The starting design was a 64-residue minibinder that lay against two strands of a DUF4279 domain-containing protein from Pseudomonadota. Every structure and outcome described here came from computation, with no binding measured.

Target: MITTVNQDDCLDYFVVVHGIDPQTYERMAVHFECRRGGVRPTDQSRFISIPVTVGTLGSTLAWVKTELNGRHYELHLIVSVATNLSWGEVLIPAQIALLAGQAEAAIKIVFQLKRT

Starting binder: DSEDALLIPKSVSISVLDADGKILKEIPPMKIPDDGTMDLSEIFRRAREKVGDSFSAIRLSLRQ

The binder's fourth strand paired through its backbone with the target between S86 and A94. Its third strand and the start of its second helix hydrogen-bonded to the target strand from I107 to F111. Binder L40, F44, L60 and L62 contributed nonpolar contacts, while D4 and R59 formed salt bridges. Each new design was made from, and compared with, the best one so far, called the parent.

The first design, S56→L, came out behind in the prediction. On the fourth strand, serine and leucine both kept a backbone hydrogen bond to target A94, but the larger side chain added no contact, and binder F44 lost touch with target I92. Bulk here may have disturbed the nearby packing.

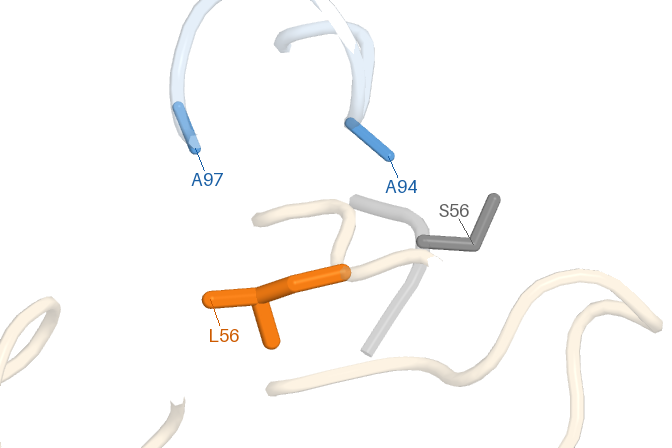
S56→L near target A94 and A97, with the old binder laid onto the new pose, the old side chain gray, the new one orange and target residues blue. These views use one predicted model apiece and draw its polar contacts as dashes; the text goes by what most predictions agree on, which may be fewer bonds.

Replacing G36→W left the prediction essentially unchanged. This loop residue retained its backbone bond to target F111, and the new ring rested against F111, Q112 and L113. Binder L62 also reached target T83. The extra contact brought no evident advantage, so glycine stayed.

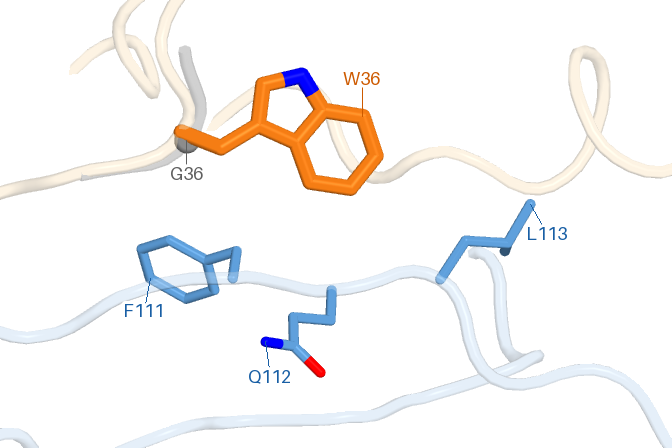
G36→W beside target F111, Q112 and L113.

The pair D39→E and L40→P was predicted to be damaging. The longer acid on the third strand gained a salt bridge with target K108. Proline, in the second helix, touched target I107 and I109 but lost leucine's backbone bond to I107, consistent with its lack of an amide hydrogen. Binder S41 lost a backbone bond to I107 too, and F44 parted from target I92. The broken pairing probably outweighed the salt bridge, although the two replacements were not separated.

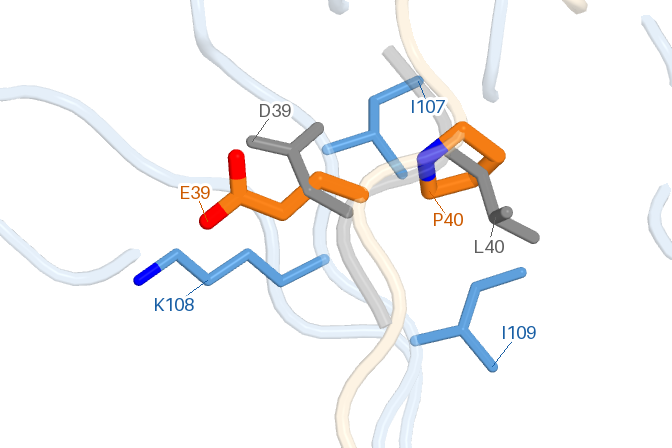
D39→E and L40→P with target I107, K108 and I109.

With R59→Y, the modelled interface deteriorated sharply. Arginine had extended from the fourth strand across target E89 and L91, forming a salt bridge with the glutamate. Tyrosine touched both residues and hydrogen-bonded to E89, but could not supply a positive charge, which may explain the decline. The contact between binder F44 and target I92 also disappeared.

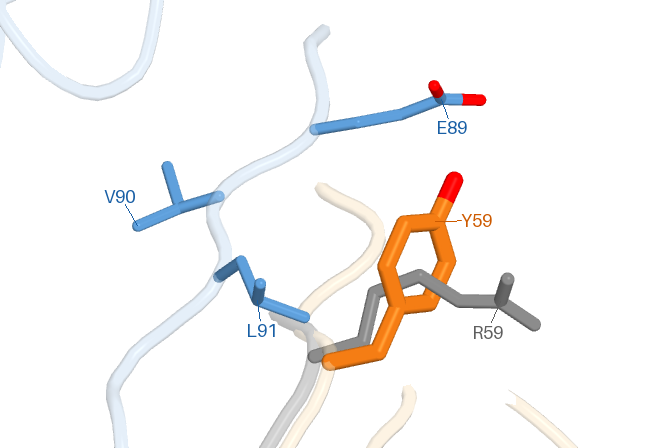
R59→Y opposite target E89, V90 and L91.

The replacement D4→E was predicted to be tolerated, without any gain. Aspartate in the first helix had formed a salt bridge with target R115, whereas glutamate made no lasting contact. That ion pair apparently contributed little, and the starting design remained the parent.

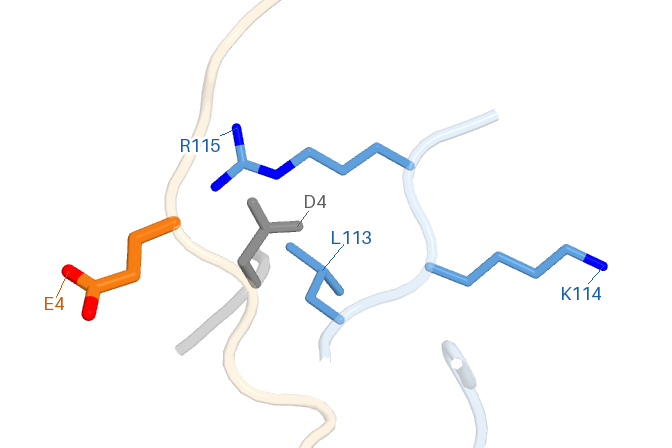
D4→E near target L113, K114 and R115.

The design carrying I58→L came out ahead in the prediction and became the parent. Either residue bonded to the backbone of target I92, so the differences lay beyond this fourth-strand position. Binder L7 gained contact with target L113, T37 with K108, and M38 with I109, while binder D39 left target K108 and F55 left A97. Moving the side chain's branch away from the backbone may have let the binder settle differently against the target.

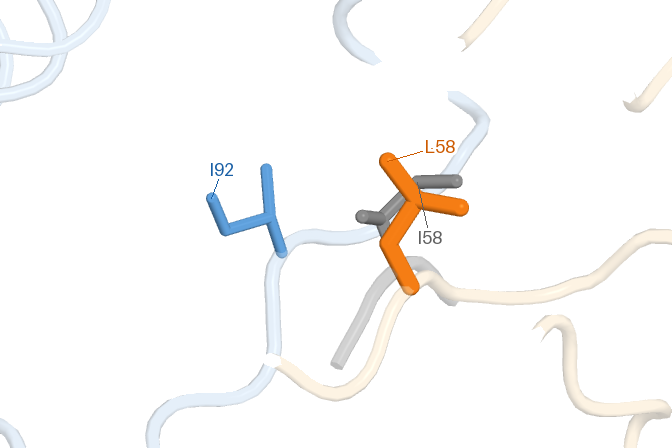
I58→L beside target I92.

Introducing L6→D made no appreciable difference to the prediction, and it was not retained. Neither residue made steady contact with the target from this position in the first helix, which plausibly explains why a charge was accepted. Elsewhere, binder L60 gained contact with target F111.

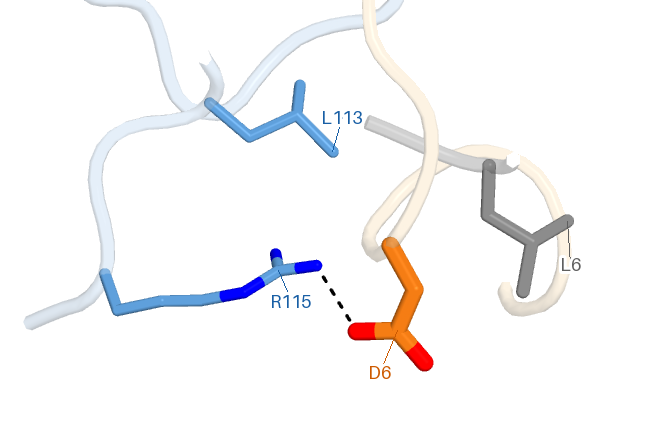
L6→D with target L113 and R115.

The replacement F55→P was predicted to be severely damaging. From the loop before the fourth strand, phenylalanine had rested against target A94, which proline only grazed. Binder D39 regained target K108, but L40 lost its side-chain contact with target I107, and F44 lost I92 and I96. Removing the large ring, constraining the loop, or both may have loosened the neighboring nonpolar cluster.

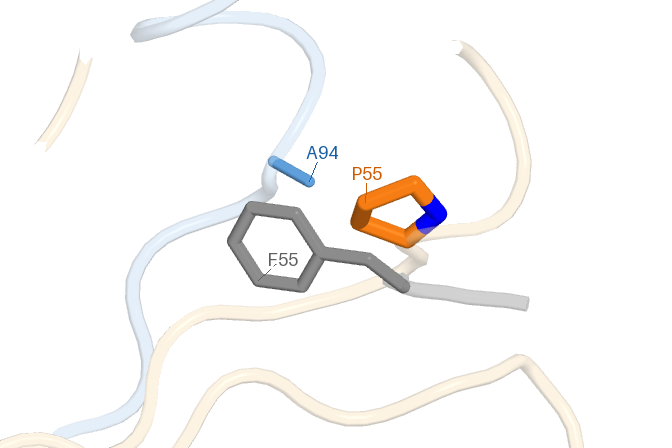
F55→P next to target A94.

When P9→I and S56→A were made together, the modelled interface improved, and both were carried forward. In the loop after the first helix, proline had only brushed target F111, whereas isoleucine lay against S86. Alanine preserved the backbone bond to target A94. Binder Q64 gained a backbone bond to target S86, and L7 lost contact with L113. Better support around S86 may have helped, but neither replacement could be credited alone.

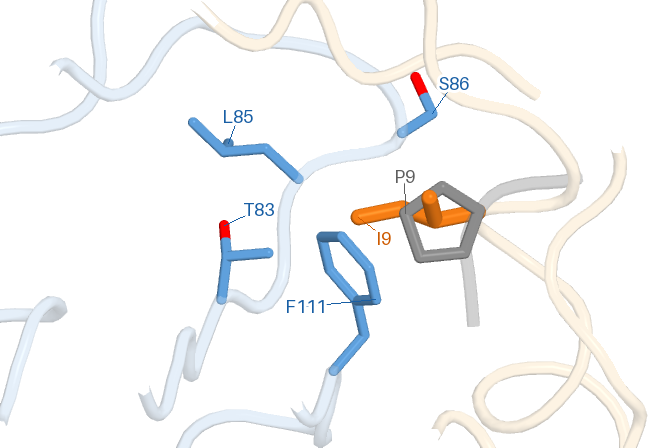
P9→I among target T83, L85, S86 and F111.

A design combining A56→F and L58→I fell behind this new parent in the prediction. The backbone bonds to target A94 and I92 survived. Binder T37, L40 and S61 lost contacts with target K108, I107 and E89, respectively, despite gains at binder D39, R48 and L60. The design both undid the favorable leucine at 58 and put bulk at 56 again, so either change could have been responsible.

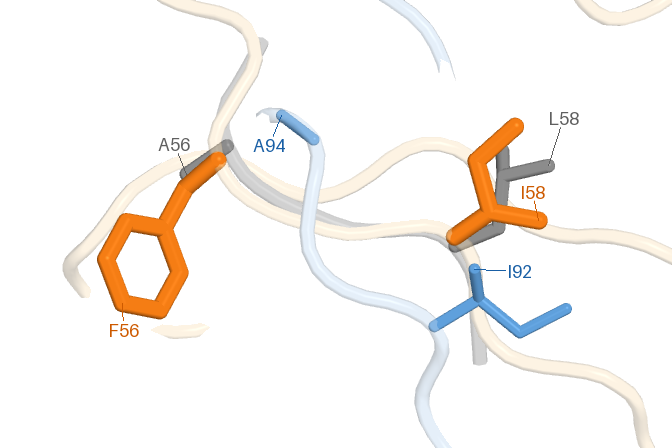
A56→F and L58→I alongside target I92 and A94.

F55→P, now made in the parent containing I9 and A56, came out far behind in the prediction. Again proline scarcely reached target A94. Binder D39 gained target K108 as before, but this time the loss elsewhere was between binder L60 and target V90. The same large penalty in different parents pointed to position 55 itself.

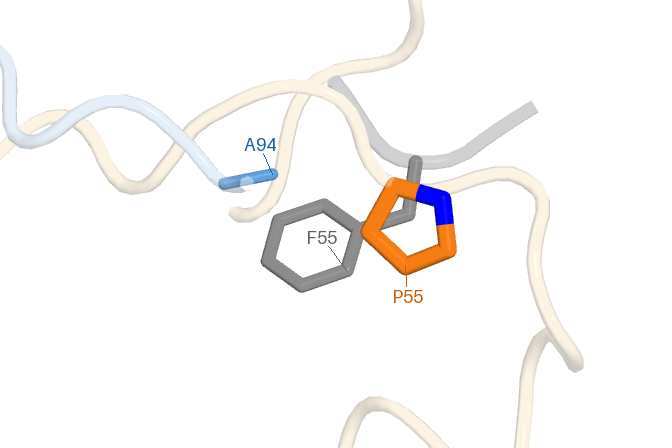
F55→P near target A94.

The modelled interface deteriorated greatly with L40→M and L60→F. Both positions kept their backbone bonds. Methionine retained side-chain contact with target I109 but not I107, while the phenylalanine on the fourth strand stayed against I92 and exchanged V90 for I109. Binder Q64 lost its backbone bond to target S86. Both new side chains reached I109 and may have crowded each other, though this design could not apportion the damage.

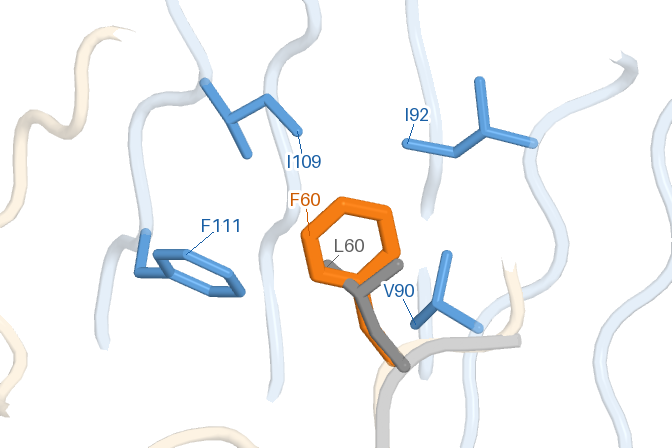
L60→F among target V90, I92, I109 and F111.

L60→V was predicted to be about neutral, and the parent kept its leucine. Valine maintained the backbone bond to target V90 and the contact with I92, trading side-chain contact with V90 for F111. Binder Q64 again lost its bond to target S86, so that loss alone was unlikely to explain the previous decline. A smaller aliphatic residue seemed sufficient here.

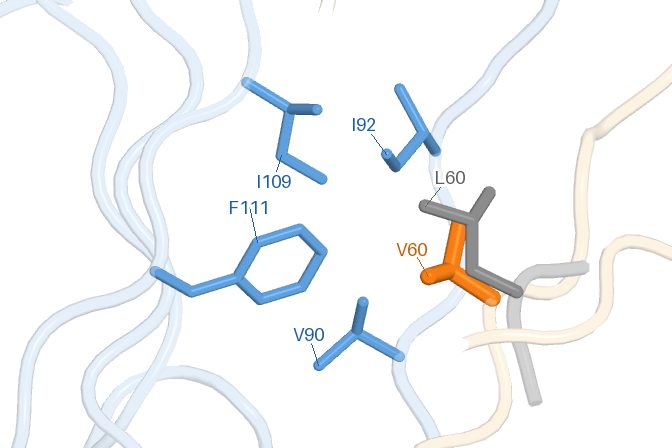
L60→V among target V90, I92, I109 and F111.

On its own, L40→M came out behind in the prediction. Methionine kept leucine's backbone bond to target I107 and its side-chain contacts with I107 and I109, so the contacts did not explain the result. Branched leucine may simply have fitted better than the flexible chain. The penalty was smaller than that of the double replacement, suggesting that L60→F had added damage there.

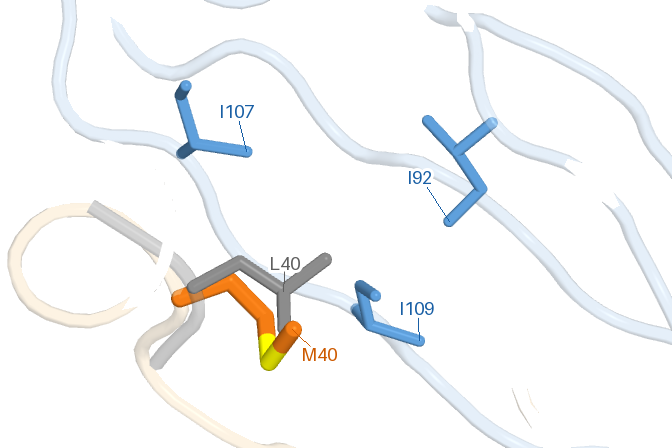
L40→M with target I92, I107 and I109.

The replacement F44→M was also predicted to be damaging. From the second helix, phenylalanine had spanned target I92, A97 and I107, but methionine did not reach I92. Binder L60 lost side-chain contact with target V90, and S61 lost its hydrogen bond to E89. A broad, rigid ring probably filled this nonpolar site more completely.

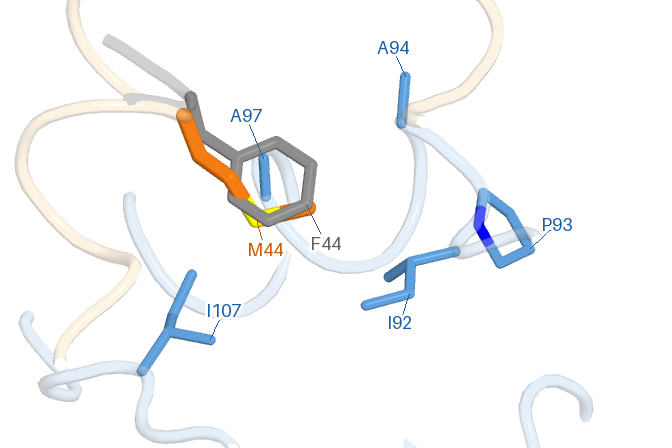
F44→M facing target I92, A94, A97 and I107.

Together, I32→V and F55→H put the design far behind in the prediction. Both loop positions kept their partners, valine touching target F111 and histidine touching A94, while binder L60 lost side-chain contact with target V90. These modest changes did not account for so large a decline. The more polar histidine was a reasonable suspect, given the earlier sensitivity of position 55, but the shorter valine could also have contributed.

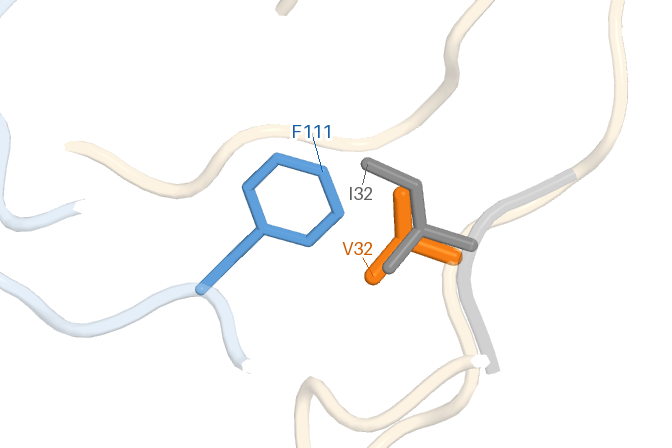
I32→V beside target F111.

The best design overall therefore carried P9→I, S56→A and I58→L. It came out far ahead of the starting design in the prediction, and its interface was modelled with confidence.

Final binder: DSEDALLIIKSVSISVLDADGKILKEIPPMKIPDDGTMDLSEIFRRAREKVGDSFAALRLSLRQ

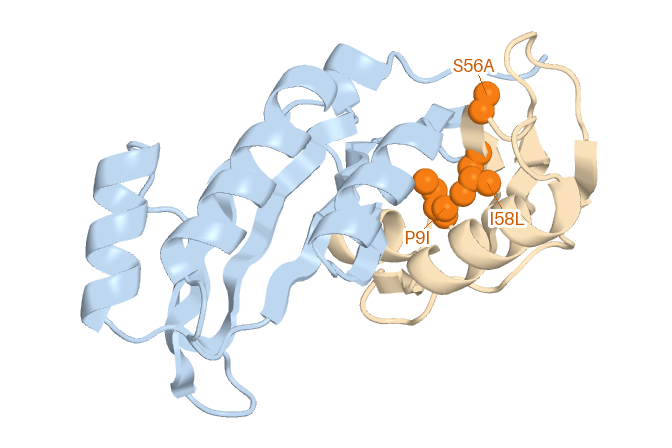
The final complex, with the target pale blue, the binder pale orange and side chains that differ from the start shown as orange spheres.

Against this target, the predictions favored a binder that paired its backbone along both strands, using positions 56, 58, 60, 62 and 64 against target S86 to A94, and positions 36, 38, 40 and 41 against target I107 to F111. They favored closely fitted nonpolar side chains on the binder: leucine at 40 against target I107 and I109, phenylalanine at 44 over I92, A97 and I107, phenylalanine at 55 against A94, leucine at 58, and leucine or valine at 60. Arginine was preferred to tyrosine at 59, opposite target E89, and a small alanine at 56 was advantageous in combination with isoleucine at 9. The replacements at 4, 6 and 36 mattered little. The predictions argued against proline at 55 and methionine at 40 or 44, against bulk at 56, and, less certainly because they were tried only in pairs, against proline at 40, histidine at 55 and phenylalanine at 60.